The target was the Excinuclease ABC C subunit domain protein from bacteria. Its binding site spanned helices, strands and loops, with exposed aromatic side chains and a methionine among many arginines.

Target sequence: METSESRGPCSLYILYSEEADRYYAGISRDPYRRLAFHNSMERGFTSRYRPWKLLYVKEYPSRIEAQRAEKKVKSWKSRKMTEKVIKGELSV

Starting minibinder, 87 residues: QSEVDRKIKFVELHLQWLEEDPEEGVQAFLDAAEAFEPRNAAAAAEIRRYLRALREGGAEGFRRFLEERRQYLLERRRELERRRAQQ

The two are predicted to dock like this:
Amino acid sequence: METSESRGPCSLYILYSEEADRYYAGISRDPYRRLAFHNSMERGFTSRYRPWKLLYVKEYPSRIEAQRAEKKVKSWKSRKMTEKVIKGELSV
Amino acid sequence: QSEVDRKIKFVELHLQWLEEDPEEGVQAFLDAAEAFEPRNAAAAAEIRRYLRALREGGAEGFRRFLEERRQYLLERRRELERRRAQQ
């Protein structure tokens, strides 16, 4: 028996906007579809941040594990720590 | 016209996403709305309308709002096509 909450792997992803010089971390079961959504959202919402680039993806076995990694990354509130994750110098 | 066509495609893809995985489709919008600053006051107002539809009717309310926007865009496209035919 399965539920919609636990359907398969989920990934931590990190986006970068050159125009805003800004990172964004999130989780998704489909990070490439999420990237396309962010880049195609109507101009009135986020057009000044496009294009977003996907710089990091790590797949976890479940949403809960991806959420723990996301919370860890966001808790640092640090560009340098985020950049270390992207470079593979810091594991999450 | 090509701009209206792109908007229609975006709305239709988002509706498809909501049908396939409602939680992911809603969360994608919520993440974007929270993380990304609106460009101007009109954009902020539009985001509030989407958020209101979600709060009042959940994923189904949000889907219905997107469907209404789809219908509006389709009528807009028809109007533009009529104007071009008359020129």

All structures and effects here came from computation, with nothing tested by experiment. Each replacement was made in the binder's parent sequence, meaning the best design up to that point.

The first step was Lys7Glu in helix 1, where the lysine only grazed the target's Glu42. With this replacement in the binder, predicted affinity fell. Glu7 lay against target Phe45, but binder Phe10, Phe29 and Ala32 lost contacts with target Phe37, Phe45 and Met41, respectively. That lost hydrophobic packing probably outweighed the gains.

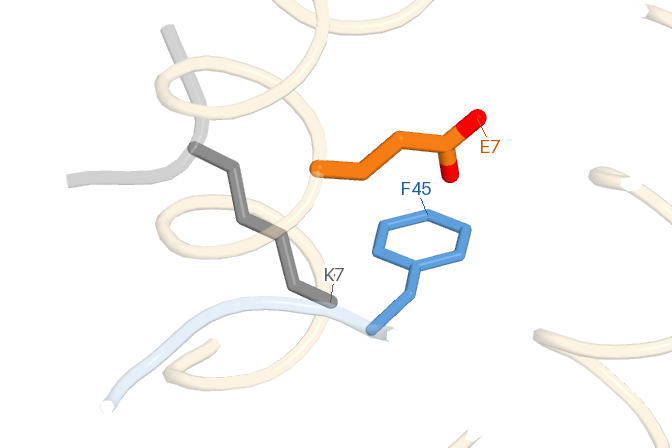
Lys7Glu near target Phe45, with the old binder laid onto the new pose (old side chain gray, new one orange, target residues blue). These views use one predicted model apiece and draw its polar contacts as dashes; a bond that most other predictions lack is treated as absent in the text.

Next, Glu3Arg/Asp31Asn changed acids in helices 1 and 2 that formed salt bridges with target Arg43 and Arg34, respectively. Judged against the parent sequence, modelled binding was much weaker. No reliable pose emerged. Removing two negative charges and adding a positive one plausibly suited this arginine-rich surface poorly.

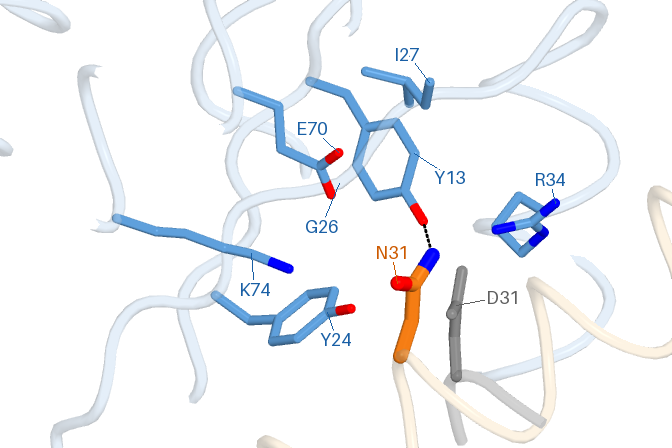
Asp31Asn among target Tyr13, Tyr24, Arg34 and Lys74.

Trp17Tyr replaced a helix 1 tryptophan resting on target Arg33, Arg34 and Phe37. The prediction classed it as strongly affinity-enhancing, and it became the parent sequence. Tyrosine kept all three contacts and added a hydrogen bond to Arg34, while the pose shifted and binder Leu13 reached target Phe37. The smaller ring may have seated better while offering the arginine a hydroxyl.

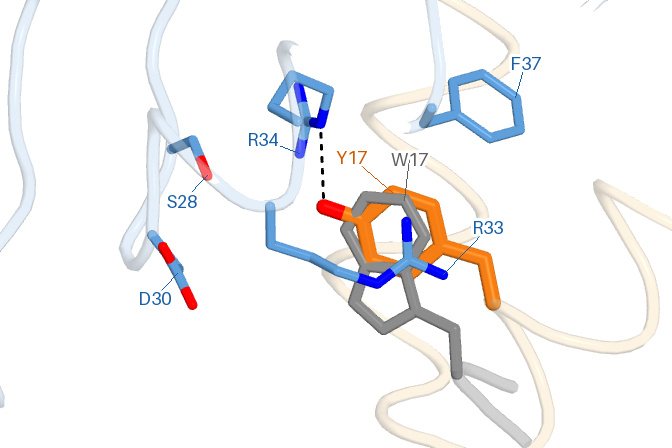
Trp17Tyr beside target Arg33, Arg34 and Phe37.

Glu24Asn/Ala35Ser altered both ends of helix 2. Glu24 hydrogen-bonded to target Ser28 and the Arg29 backbone and paired with Arg34, while Ala35 sat on target Tyr24. When these went in, expected affinity dropped sharply. The binder could not be placed with confidence. A shorter, neutral asparagine would struggle to sustain the glutamate's network, though the serine may also have contributed.

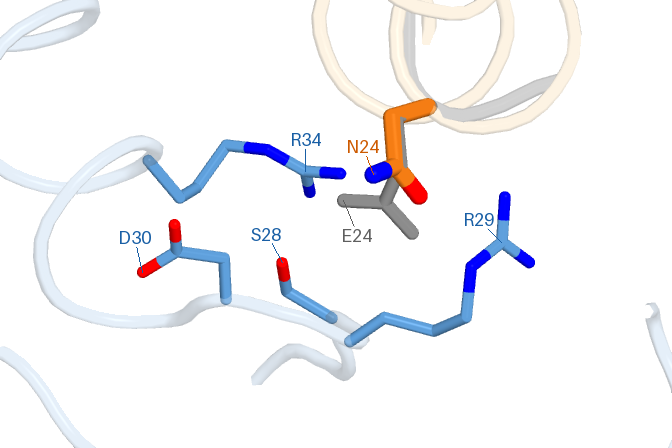
Glu24Asn laid onto the earlier pose, near target Ser28, Arg29 and Arg34.

In Glu20Gln/Glu37Trp, the first glutamate, in helix 1, had a salt bridge to target Arg33, and the second, in a loop, just brushed target Tyr49. Relative to the parent sequence, the pair diminished predicted binding. Gln20 held Arg33 by a hydrogen bond, and Trp37 found no lasting partner, so a charge pair was apparently traded for little.

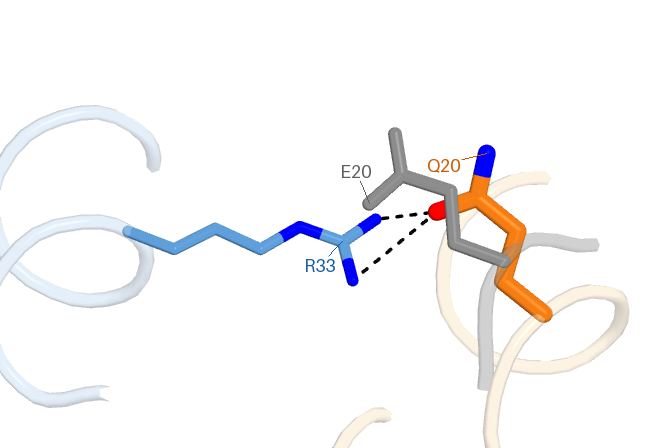
Glu20Gln opposite target Arg33.

Phe10Tyr/Asp21Ile involved a helix 1 ring nestled against target Met41, Phe45 and Thr46, and a loop aspartate paired with target Arg29. Its computed classification was strongly affinity-reducing. There was no dependable pose to inspect, but burying a hydroxyl and deleting a salt bridge were both possible costs.

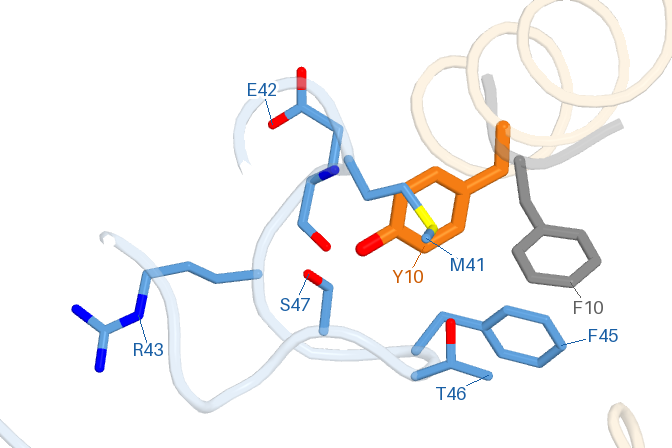
Phe10Tyr laid onto the earlier pose, by target Met41, Phe45 and Thr46.

Then came Arg39Asp/Ala43Glu. The binder's loop residue Arg39 touched target Gly44 and Phe45, hydrogen-bonding to the glycine backbone, and Ala43 in helix 3 also met Phe45. With both replaced, predicted affinity rose substantially, and the pair joined Tyr17 in the parent sequence. In a shifted pose, Asp39 formed salt bridges with target Arg48 and Arg50, both new acids hydrogen-bonded to target Thr46, and Glu43 still lay on Phe45. Better charge matching with this basic loop was a likely reason, although neither replacement was tested alone.

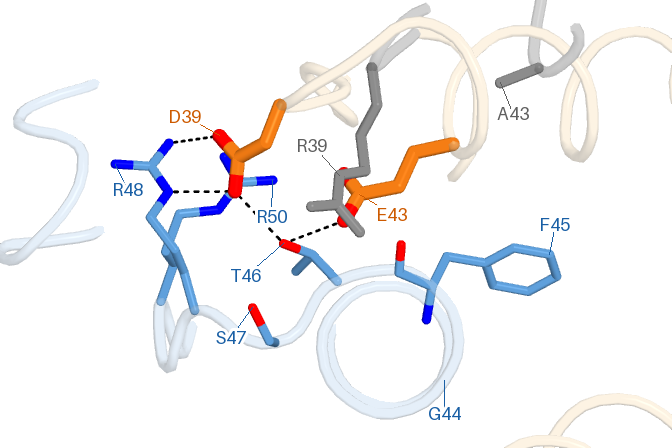
Arg39Asp/Ala43Glu with target Phe45, Thr46, Arg48 and Arg50.

Leu13Asp exchanged a helix 1 leucine that leaned on target Phe37. Compared with the new parent sequence, it gave far weaker modelled binding. Asp13 made only glancing contact with target Phe37, Ser40 and Met41, and binder Glu43 came off target Phe45. The carboxylate may have been awkward beside this hydrophobic patch, at least with the surrounding binder residues unchanged.

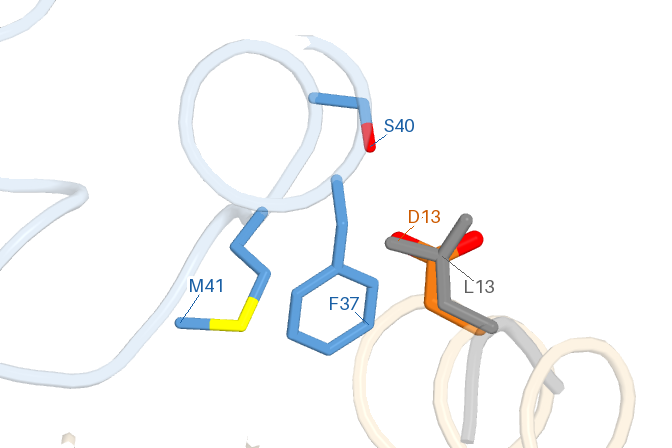
Leu13Asp near target Phe37, Ser40 and Met41, with the old binder laid onto the new pose.

Ala35Gly changed the helix 2 alanine that touched target Tyr24 and hydrogen-bonded through its backbone to target Arg22. It was predicted to be strongly affinity-reducing. Glycine scarcely reached either residue, and the pose moved. The methyl group probably supplied both packing and helix stability.

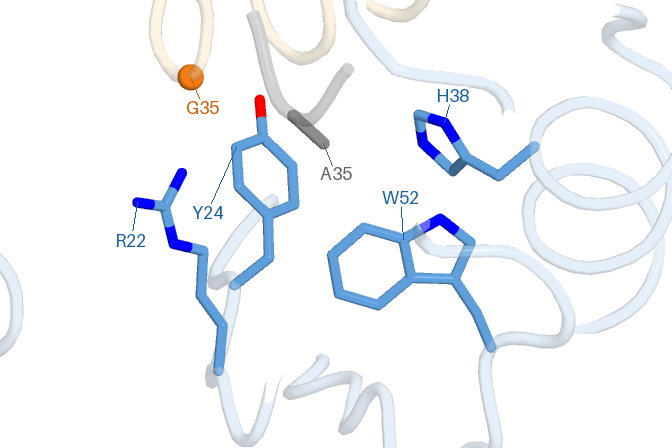
Ala35Gly beside target Arg22, Tyr24, His38 and Trp52.

Leu13Asp/Ala28Gly revisited the leucine on target Phe37, together with a helix 2 alanine that contacted target Arg34 and Phe37. With both in the binder, computed affinity held about level, and the parent sequence was retained. Asp13 had no steady contact and Gly28 only skimmed its neighbors, while binder His14 gained a hydrogen bond to target Ser40. Glycine thus seemed to offset the aspartate's cost, perhaps by allowing local repacking, though the contacts did not show clearly how.

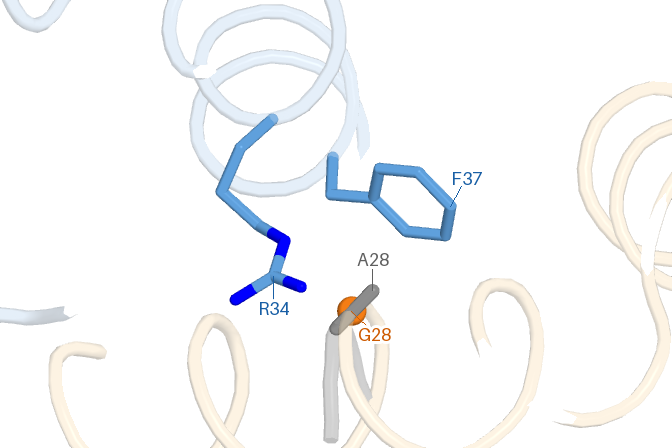
Ala28Gly next to target Arg34 and Phe37.

His14Leu/Ala28Gly combined the same alanine replacement with one at a helix 1 histidine lying against target Phe37. Judged against the parent sequence, it improved predicted binding, and both were carried forward. Leu14 kept the Phe37 contact, binder Phe10 returned to that ring as Leu13 left it, and binder Tyr17 regained its hydrogen bond to target Arg34. Gly28 itself hardly touched the target. A more hydrophobic residue at 14 and extra room at 28 may together have accommodated Phe37 better.

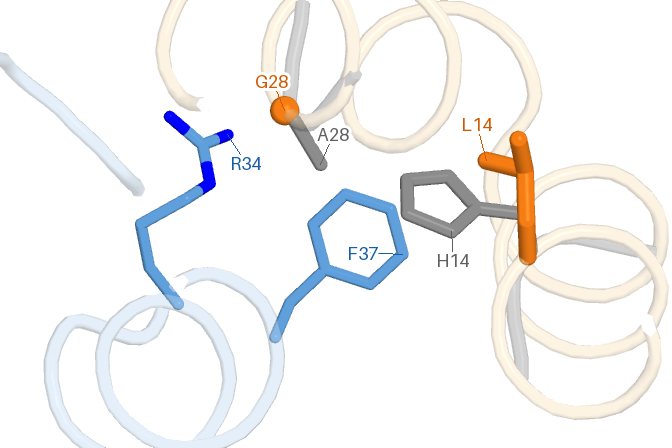
His14Leu/Ala28Gly around target Arg34 and Phe37.

Gln27Tyr/Glu37Trp followed. Gln27 in helix 2 was marginally in contact with target Arg34 and Arg63, while Glu37 by now lay on target Arg22 and made a backbone hydrogen bond to target Arg50. The modelled verdict was strongly affinity-reducing, and no trustworthy pose was found. Two bulky rings and one fewer acid may have fitted poorly among these arginines.

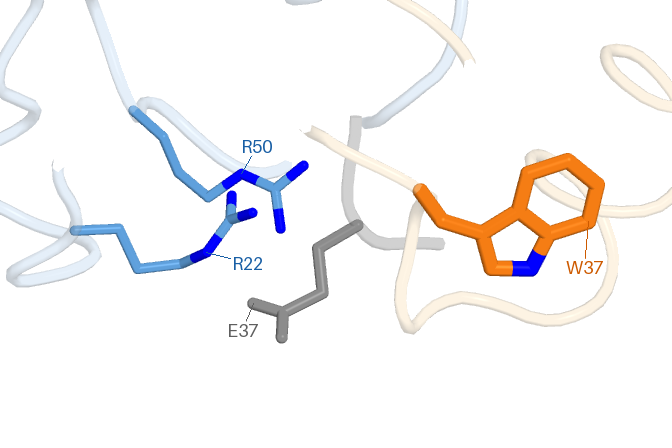
Glu37Trp laid onto the earlier pose, near target Arg22 and Arg50.

Arg6Lys/Ala32Asp changed a helix 1 arginine that hydrogen-bonded to the backbone of target Arg43, despite their like charges, and a helix 2 alanine tucked against target Phe37, His38 and Met41. When these were introduced, expected affinity fell steeply. Lys6 touched target Glu42 and Arg43, and Asp32 made polar contacts with target Tyr24, His38 and Arg34. However, the pose shifted, and binder Phe10 and Leu14 both left Phe37. Satisfying the carboxylate may have come at the expense of hydrophobic packing.

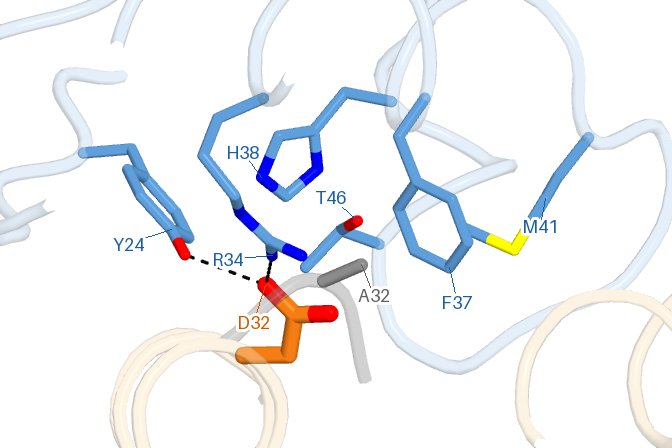
Ala32Asp among target Tyr24, Arg34, Phe37, His38 and Met41.

Ala32Asn changed only that alanine, facing the same three target residues. Against the parent sequence, it weakened predicted binding. Asn32 kept those contacts and added hydrogen bonds to target His38 and the Phe37 backbone, but binder Phe29 lost touch with target Met41. The new bonds probably did not repay the cost of burying a larger, polar group.

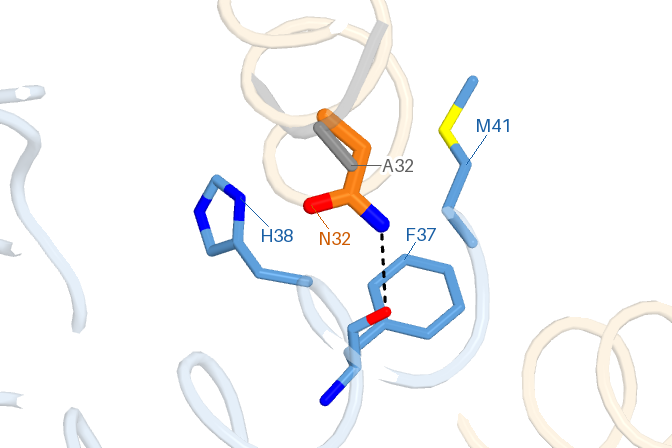
Ala32Asn against target Phe37, His38 and Met41.

Phe10Leu/Ala35Asp replaced the ring covering target Phe37, Ser40, Met41 and Phe45, along with the alanine at target Arg22 and Tyr24. The prediction put it in the strongly affinity-reducing class. Yet Leu10 reached the same four residues, and Asp35 stayed on Tyr24 and formed a salt bridge with Arg22. Binder Glu34 and Ile47 lost packing against target Tyr24 and Met41, respectively, but the contacts did not readily explain so large a drop.

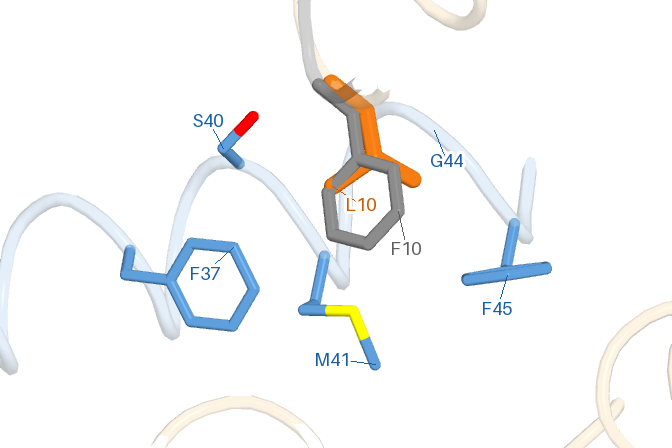
Phe10Leu with target Phe37, Ser40, Met41 and Phe45.

Glu34Gln neutralized a helix 2 acid that paired with target Lys74 and both touched and hydrogen-bonded to target Tyr24. With glutamine there, predicted affinity stayed about the same, and the parent sequence stood. Gln34 preserved both Tyr24 interactions, and binder Asp31 gained a hydrogen bond to target Tyr13. The Lys74 salt bridge was apparently either minor or compensated.

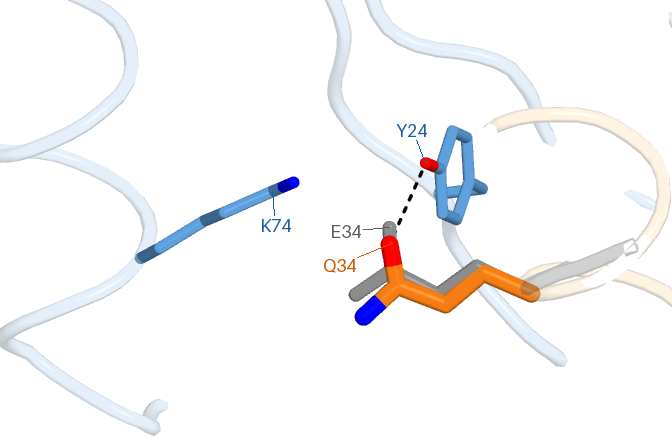
Glu34Gln beside target Tyr24 and Lys74.

The best design overall carried His14Leu/Trp17Tyr/Ala28Gly/Arg39Asp/Ala43Glu. It had a confidently modelled interface and was predicted to bind far better than the starting design.

Final sequence: QSEVDRKIKFVELLLQYLEEDPEEGVQGFLDAAEAFEPDNAAEAAEIRRYLRALREGGAEGFRRFLEERRQYLLERRRELERRRAQQ

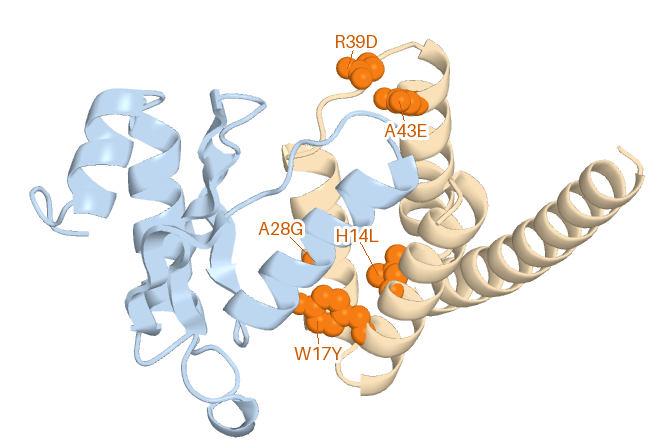
The final complex, with the target pale blue, the binder pale orange and side chains that differ from the start as orange spheres.

Taken together, the predictions favored a hydrophobic center bordered by acids. Binder Phe10, Leu14, Phe29, Phe36, Ile47 and Tyr50 covered the target's Phe37, Met41 and Phe45, and tyrosine was preferred to tryptophan at binder position 17. Helix 2 did best with small residues where it approached the target closely: alanine at 32 and 35, and glycine at 28 in combination with Leu14. Around that center, binder Glu20, Asp21, Glu24 and Asp31 met target Arg29, Arg33 and Arg34, while the binder's Asp39 and Glu43 engaged the target loop bearing Thr46, Arg48 and Arg50.

The predictions disfavored larger polar residues at 32, glycine at 35, glutamate at 7, and aspartate at 13 unless Gly28 accompanied it. Variants that removed arginine-paired acids or introduced Trp37 also consistently fared worse, although each carried two replacements. For this target, an extra hydrogen bond or salt bridge was generally not expected to pay if it disturbed the packing on Phe37, Met41 and Phe45.